Designing a nanobody against an Hpt domain-containing protein

The target is an Hpt domain-containing protein from an unclassified Psychrosphaera, or possibly one domain of it: MMGEETLLKELLALFIEQTRLEIEGLFELLEQKDFIQISHVCHALKGAASNIGANKLNAICFKLELASGSTDISNCLELMQELNDEYVAFKSAIEHELK

The starting nanobody, numbered sequentially along its chain like the target, is: QVQLQESGGGLVQAGGSLRLSCAASGTTSSLIAAGWYRQAPGKEREFVATIFKRGTLNYADSVKGRFTISRDNAKNTVYLQMNSLKPEDTAVYYCAVITRDSSSGGVWERYWGQGTQVTVSS

This is the structural model for those sequences.
């Protein structure tokens, strides 16, 4: 049976991989001007980030969800840059913590 | 890594035109987006224009109808045609590109050029 630390590592690994896939998809959606789908992706990411305590990722997802509602392409692009940067920081912090 | 070489800036009279170029080199992946930003002295850098991989365009309201962003994929070069220039267009113009270069561990990387001065006189 897996211990709690092993289950946490697997949960975090799944979150990291799912977040990567969602971020990859956001650029395609922005180019398509599919703000409804951007909003859905951001809402899901916001919830997932909240569940694991990734507060900075959660905050950026919230802002991006709002920006998608106003259909502001340049603001969405800048928030996607912030999201990408925080994703890197989060991965680095998790790798350090679990060593 | 990606290097960006900007050119085409200079001094021009109001109402005139300039064409900025941004050549990207060193990348192993296609650009997924590219754009132009500008910064006047004492002001924050502001968005000017973006062109996405599949050709979607986005412009700041202040330049819409006067500026045209375009790309030559064979040369990995992005252009900004600036027409009907006004003194308020005076700024350092920066090229930015986004690639699938994952050396930092992110989903993509954004690279900035060094900037090129555009000065519009009356």
């Amino acid at each position: 049976m897996m211990g709690e630390e092993t289950l946490l590592k697997e949960l975090l690994a799944l979150f990291i991989e799912q977040t990567r896939l969602e971020i990859e998809g956001l650029f395609e959606l922005l180019e398509q001007k599919d703000f409804i789908q951007i909003s859905h992706v951001c809402h899901a990411l916001k919830g997932a980030a909240s569940n694991i305590g990734a507060n900075k990722l959660n905050a950026i997802c919230f802002k991006l969800e709002l920006a998608s509602g106003s259909t502001d392409i340049s603001n969405c692009l800048e928030l996607m840059q912030e999201l990408n940067d925080e994703y890197v920081a989060f991965k680095s912090a998790i790798e350090h913590e679990l060593k | 890594q990606v290097q960006l070489q900007e050119s085409g800036g200079g001094l021009v009279q109001a109402g005139g035109s300039l064409r900025l170029s941004c050549a990207a080199s060193g990348t192993t992946s296609s650009l997924i987006a590219a754009g132009w930003y500008r910064q006047a002295p004492g002001k924050e850098r502001e968005f000017v224009a973006t062109i996405f991989k599949r050709g979607t365009l986005n412009y700041a309201d202040s330049v819409k109808g006067r500026f045209t962003i375009s790309r030559d994929n064979a040369k990995n070069t992005v252009y900004l045609q600036m027409n009907s220039l006004k003194p308020e267009d005076t700024a350092v113009y920066y090229c930015a590109v986004i690639t699938r270069d994952s050396s930092s561990g992110g989903v993509w990387e954004r690279y900035w050029g060094q900037g090129t001065q555009v000065t519009v006189s009356s």

Every structure and binding outcome here comes from computation, and none has been measured.

The first step is p.Ile32Leu, in the binder's CDR1, where isoleucine rests against the target's Phe27. How does this mutation look for binding? Promising: predicted binding improves, and this variant becomes the parent for the next step. Leucine keeps the Phe27 contact, and the binder's Trp108 now also packs against the target's Gln81. The contacts do not settle the reason, but moving the branch point of a hydrophobic side chain may give a better fit against the ring.

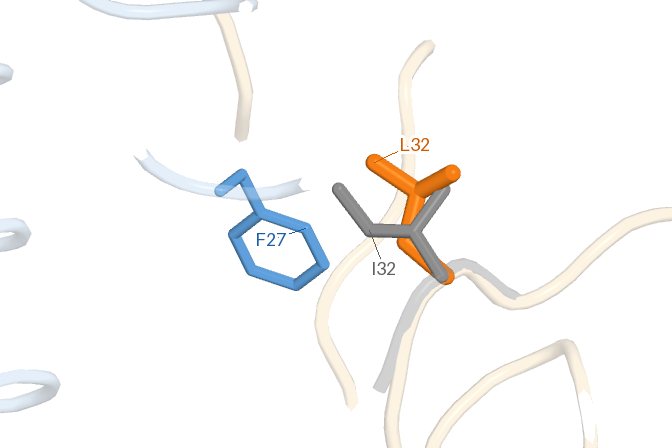
The p.Ile32Leu mutation beside the target's Phe27, with the old side chain in gray, the new one in orange and the target in blue. Only one of the repeated predictions is pictured each time, with dashes for its possible hydrogen bonds; the discussion ignores those that don't recur across predictions.

In CDR3, Trp108 lies against the target's Ile23, Phe27, Met80, Gln81 and Asn84. It hydrogen-bonds to Gln81 and, through its backbone, to Asn84. Does p.Trp108Phe damage the interface? No, predicted binding holds, and the parent stays. Phenylalanine touches the same residues and keeps the backbone bond, but loses the bond to Gln81. Covering this largely hydrophobic patch seems to matter more than that polar link.

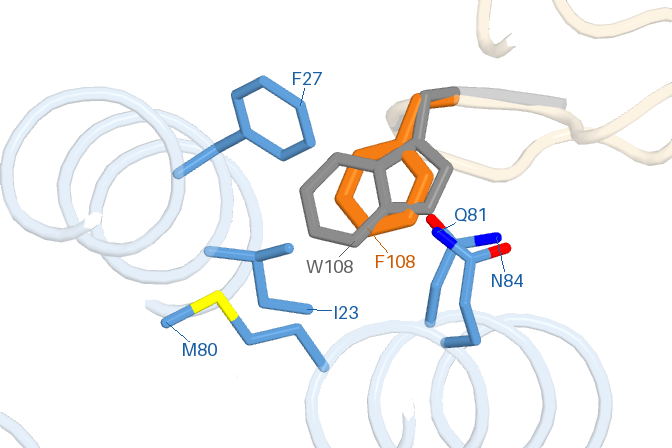
The p.Trp108Phe mutation among the target's Ile23, Phe27, Met80, Gln81 and Asn84.

Nearby in CDR3, Gly106 only grazes the target's Asn84 and Val88. Would you expect p.Gly106Phe to destabilise the complex? Yes, the modelled complex is far less stable. The ring reaches Val88, but the binder's Gly105 loses its backbone hydrogen bond to the target's Lys91. The loop may need glycine's small size or flexibility to lie properly along the helix.

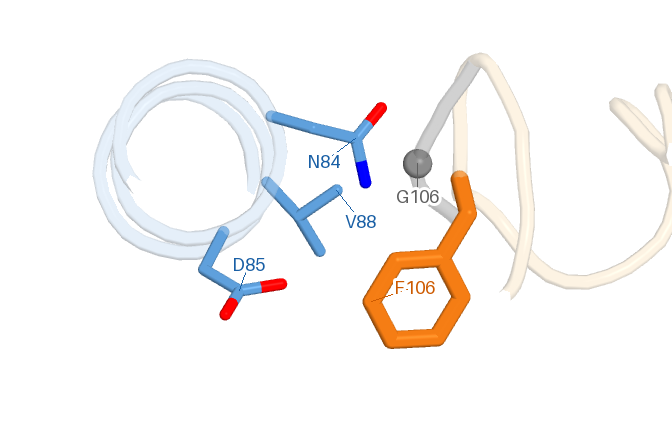
The p.Gly106Phe mutation near the target's Asn84, Asp85 and Val88.

Next, p.Trp108Lys puts a flexible, charged chain in place of the ring that spans the target's Ile23, Phe27, Met80, Gln81 and Asn84. Would skipping it mean missing a better binder? No, predicted binding falls sharply. Lysine retains only the Phe27 contact and the backbone bond to Asn84. Since phenylalanine is tolerated, the likely requirement is a broad nonpolar face.

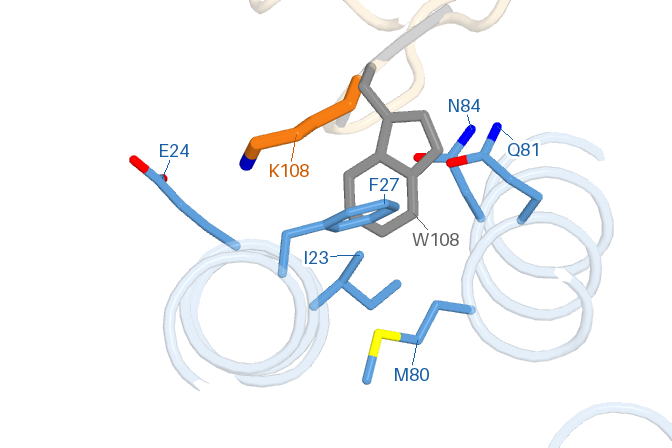
The p.Trp108Lys mutation with the target's Ile23, Glu24, Phe27, Met80, Gln81 and Asn84.

With p.Gly106Leu, an aliphatic side chain replaces the glycine that skims the target's Asn84 and Val88. What happens to binding? It probably deteriorates. Leucine packs against both residues, yet the bond from the binder's Gly105 to the target's Lys91 disappears again. Added contact apparently does not make up for disturbing the loop.

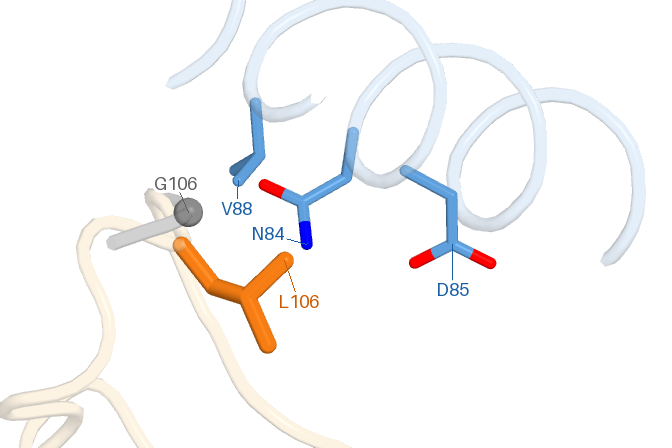
The p.Gly106Leu mutation near the target's Asn84, Asp85 and Val88.

Ile98, at the base of CDR3, touches the target's Phe27 and Leu77. How does p.Ile98Glu look for binding? Unremarkable, with predicted binding about the same, so the parent stays. Glutamate still meets Phe27 but no longer Leu77. A charge beside hydrophobic residues is often costly, and the contacts do not explain why it is tolerated here.

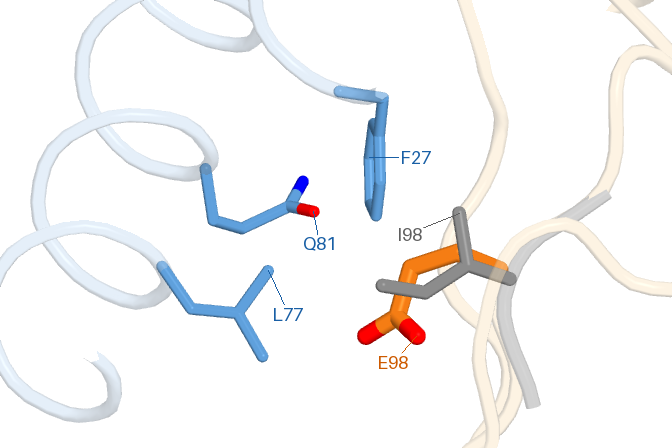
The p.Ile98Glu mutation with the target's Phe27, Leu77 and Gln81.

In CDR2, Thr56 hydrogen-bonds to the backbone of the target's Glu31. Does p.Thr56Leu harm the interface? No, binding likely holds, though without a gain to carry forward. Leucine cannot form that bond and instead leans on the target's Glu31 and Lys33. Packing against the carbon stretches of those side chains may offset the loss.

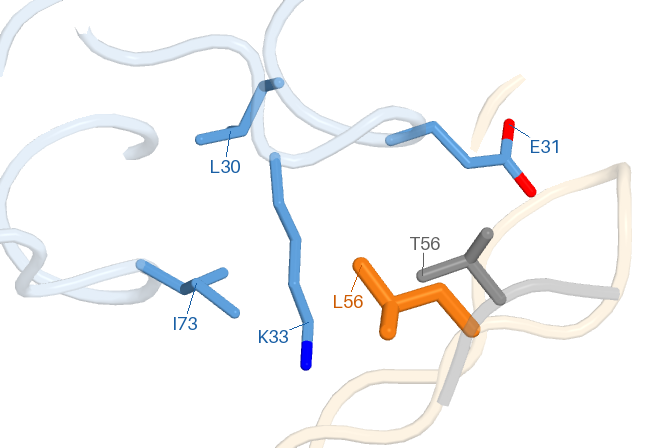
The p.Thr56Leu mutation with the target's Leu30, Glu31, Lys33 and Ile73.

The parent's Leu32 sits against the target's Phe27. Would you expect p.Leu32Asp to destabilise the complex? Yes, the complex is likely destabilised. Aspartate still touches Phe27, so what changes is the nature of the contact. A carboxylate is costly to strip of water, and a nonpolar ring probably offers it little in return.

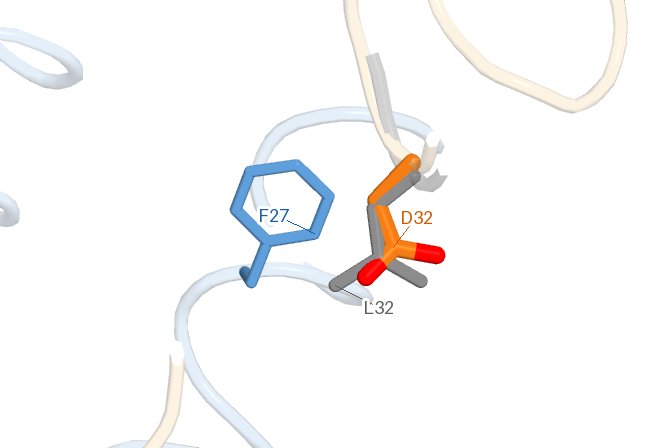
The p.Leu32Asp mutation beside the target's Phe27.

Gly105 in CDR3 holds the target's Lys91 through a backbone hydrogen bond. Would passing over p.Gly105Glu mean missing a better binder? No, predicted binding declines. The bond survives, and the binder's Ser104 adds a backbone bond to Lys91, so the contacts do not account for the decline. Glutamate forms no salt bridge with the lysine, and this loop may simply prefer glycine's freedom.

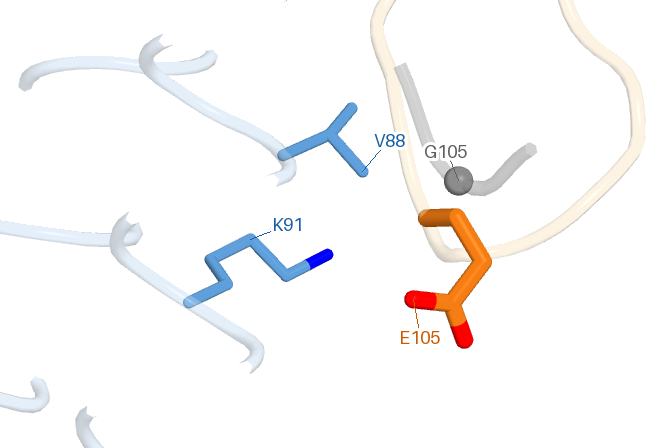
The p.Gly105Glu mutation near the target's Val88 and Lys91.

The mutation p.Gly106Ile brings a side chain that branches close to the backbone, where glycine lightly brushes the target's Asn84 and Val88. What happens to binding? It is predicted to deteriorate greatly. Isoleucine contacts Val88, and the binder's Gly105 again lets go of the target's Lys91. Phenylalanine, leucine and isoleucine all share this loss, which suggests that bulk here displaces the loop.

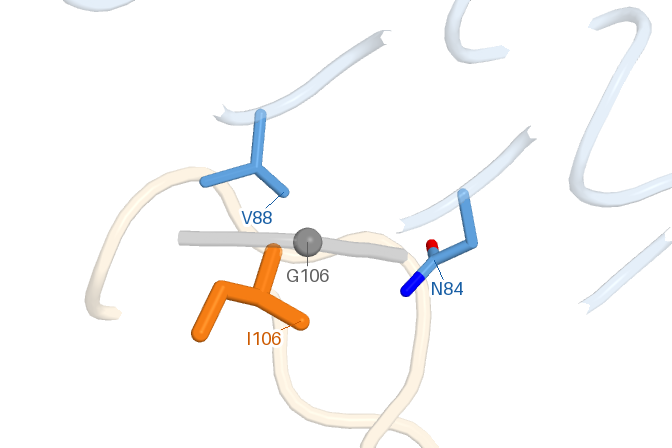
The p.Gly106Ile mutation near the target's Asn84 and Val88.

Leu57 in CDR2 makes only glancing contact with the target's Lys33. How does p.Leu57Tyr look for binding? Predicted binding is essentially unchanged, and the parent is kept. Tyrosine is just as marginal, although the binder's Thr56 now packs against Lys33. This side chain probably lies too far from the target to matter much.

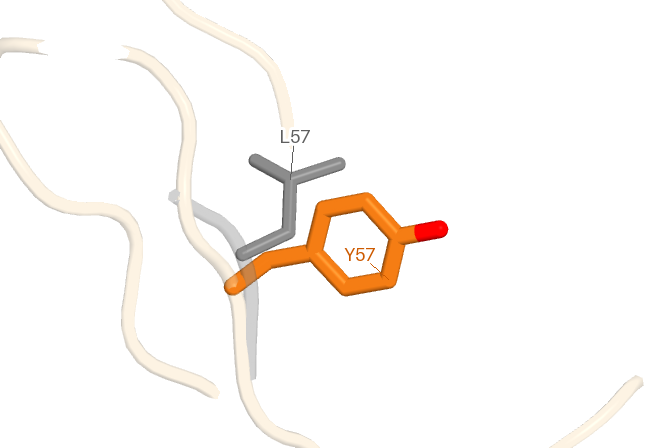
The p.Leu57Tyr mutation, with no target residue close enough to be drawn.

With p.Thr56Asp, an acid replaces the threonine that bonds to the backbone of the target's Glu31. Does this damage the interface? Yes, binding likely suffers. The hydrogen bond is gone, and the new carboxylate sits near that of Glu31. Leucine loses the same bond without a penalty, so the likelier cause is repulsion between like charges, with no packing to compensate.

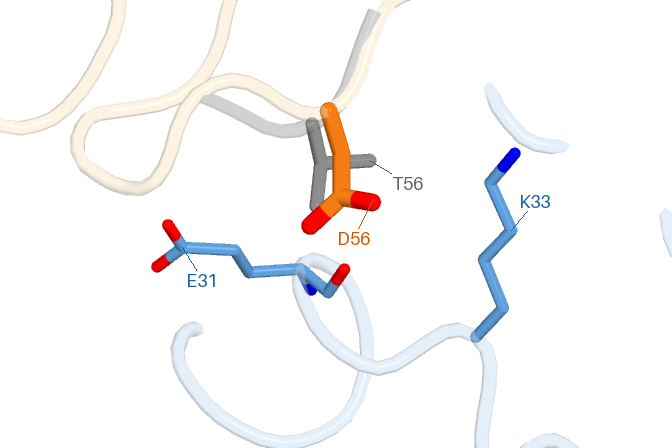
The p.Thr56Asp mutation near the target's Glu31 and Lys33.

Arg54 in CDR2 forms a salt bridge with the target's Glu28, and it meets the target's Glu31 through both packing and a backbone hydrogen bond. Would you expect p.Arg54Tyr to destabilise the complex? No, predicted stability stays about the same, and so does the parent. Tyrosine gives up the salt bridge but preserves the interactions with Glu31. The charge pair may be worth little, as is common where water competes for both partners.

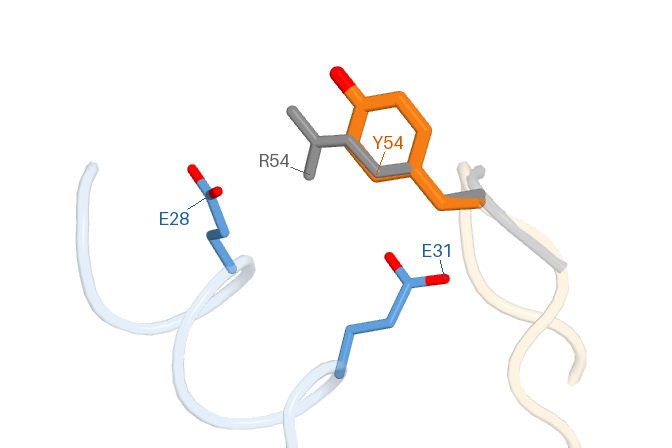
The p.Arg54Tyr mutation with the target's Glu28 and Glu31.

Phe52, also in CDR2, nestles among the target's Phe27, Leu30, Glu31 and Ile73. Would leaving out p.Phe52Asp mean missing a better binder? No, predicted binding is far worse. The variant cannot be placed reliably on the target, so its contacts are unknown. Losing the ring and bringing a charge to a mostly hydrophobic patch beside Glu31 could both contribute.

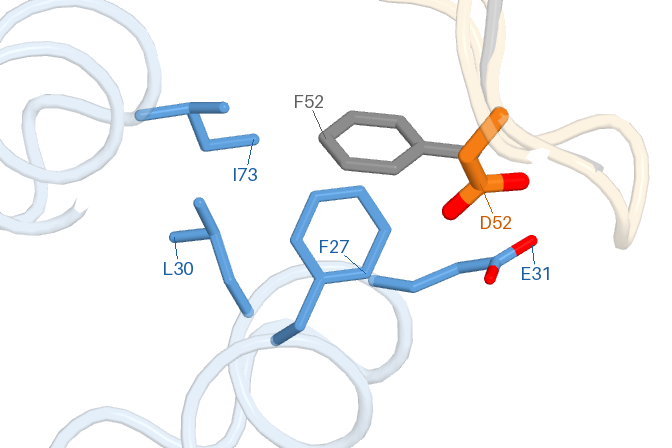
The p.Phe52Asp variant laid onto the parent's pose, with the target's Phe27, Leu30, Glu31 and Ile73.

The mutation p.Phe52Gly takes that same ring away from the target's Phe27, Leu30, Glu31 and Ile73 and adds no charge. What happens to binding? It probably deteriorates severely. Once more, no trustworthy binding arrangement emerges. An unwelcome charge therefore cannot be the whole story at this position, and the ring itself appears to anchor the binder.

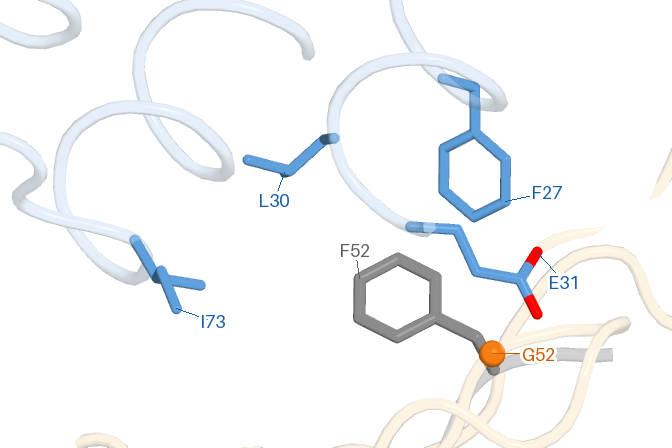
The p.Phe52Gly mutation with the target's Phe27, Leu30, Glu31 and Ile73.

Asn58 in CDR2 rests on the target's Ile73. How does p.Asn58Asp look for binding? Encouraging: predicted binding improves, and this variant, which also carries Leu32, becomes the parent. Aspartate keeps the Ile73 contact and gains a hydrogen bond to the backbone of the target's Ser74. Elsewhere, the binder's Thr56 packs against the target's Lys33, and its Arg100 forms a salt bridge with the target's Glu28. A carboxylate is a good acceptor for a backbone amide, which may explain the gain, though the other shifts could contribute.

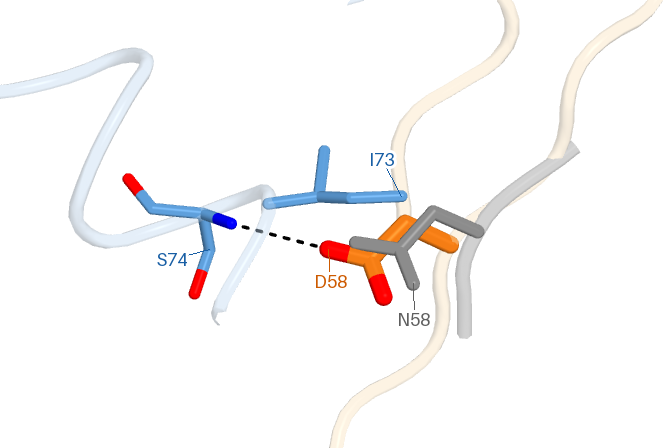
The p.Asn58Asp mutation beside the target's Ile73 and Ser74.

Lys53 in CDR2 makes a backbone hydrogen bond with the target's Glu31. Does p.Lys53Ser weaken the interface? No, binding likely stays where it is, and the parent is retained. Serine makes the same bond, which suggests that the interaction does not depend on lysine's length or charge.

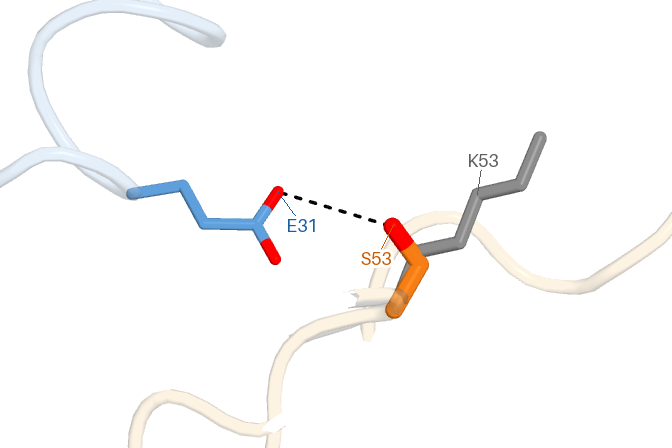
The p.Lys53Ser mutation near the target's Glu31.

Arg110 in CDR3 forms a salt bridge with the target's Glu78 and lies against its Gln81. Would you expect p.Arg110Lys to destabilise the complex? No, modelled stability is about level, and the mutation is not carried forward. Lysine keeps the Gln81 contact, but the target's Glu78 loses both the salt bridge and a hydrogen bond from the binder's Tyr37. The binder's Asp58 also ends up near the target's like-charged Asp72. The contacts look poorer than the outcome, so these polar links may contribute little overall.

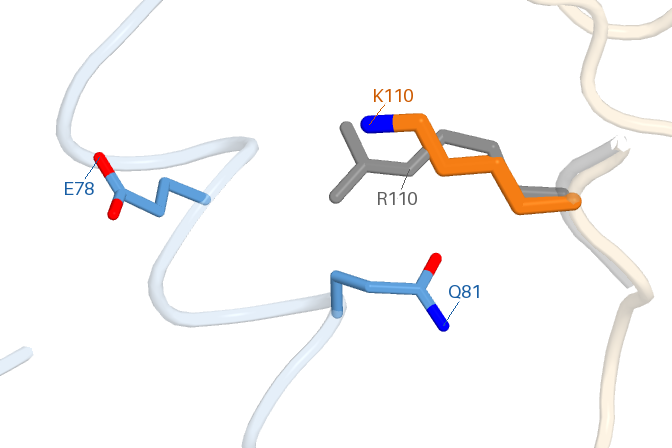
The p.Arg110Lys mutation with the target's Glu78 and Gln81.

Arg100 in CDR3 packs against the target's Glu24 and forms salt bridges with its Glu24 and Glu28. Would omitting p.Arg100Lys mean missing a better binder? No, it is predicted to bind about the same, so the parent stands. Lysine keeps only the salt bridge to Glu24. As at position 54, pairing with Glu28 seems dispensable.

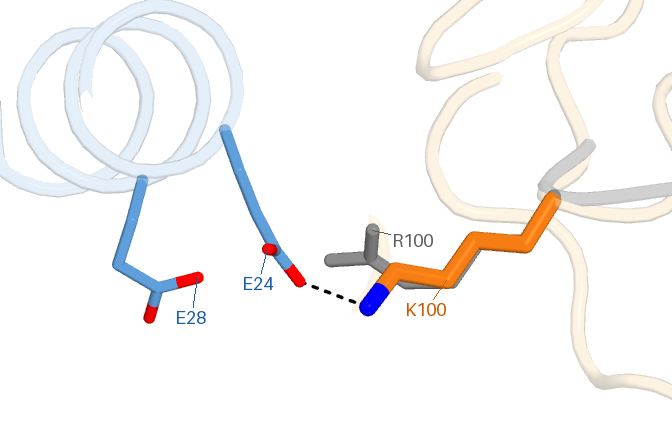
The p.Arg100Lys mutation with the target's Glu24 and Glu28.

The best design overall carries p.Ile32Leu and p.Asn58Asp. Its interface is modelled with confidence, and it is predicted to bind far better than the starting nanobody.

Its sequence is: QVQLQESGGGLVQAGGSLRLSCAASGTTSSLLAAGWYRQAPGKEREFVATIFKRGTLDYADSVKGRFTISRDNAKNTVYLQMNSLKPEDTAVYYCAVITRDSSSGGVWERYWGQGTQVTVSS

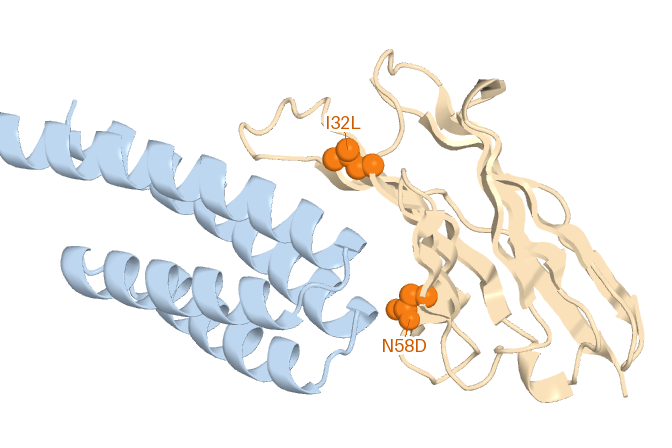
The whole final complex, with the target in pale blue, the binder in pale orange and the side chains that differ from the start as orange spheres.

For this target, the predictions favor a binder that covers the hydrophobic helical surface around Phe27. Binder positions 52 and 108 appear to carry the interface. Phe52 fills the patch formed by the target's Phe27, Leu30 and Ile73, while tryptophan or phenylalanine at 108 covers its Ile23, Phe27 and Met80. Leucine is preferred at binder position 32, also against Phe27, and aspartate at 58, where it can reach the backbone of the target's Ser74. Glycine is favored at binder positions 105 and 106, where CDR3 runs past the target's Val88 and Lys91. The binder's Val107 also packs broadly against the target, but no step tests it.

The predictions are more forgiving at binder positions 53, 54, 57, 98, 100 and 110, where the single substitutions tried make little difference even when a salt bridge is lost. They argue against removing the ring at 52, placing lysine at 108, adding bulk at 106, and putting an acid at 32, 56 or 105.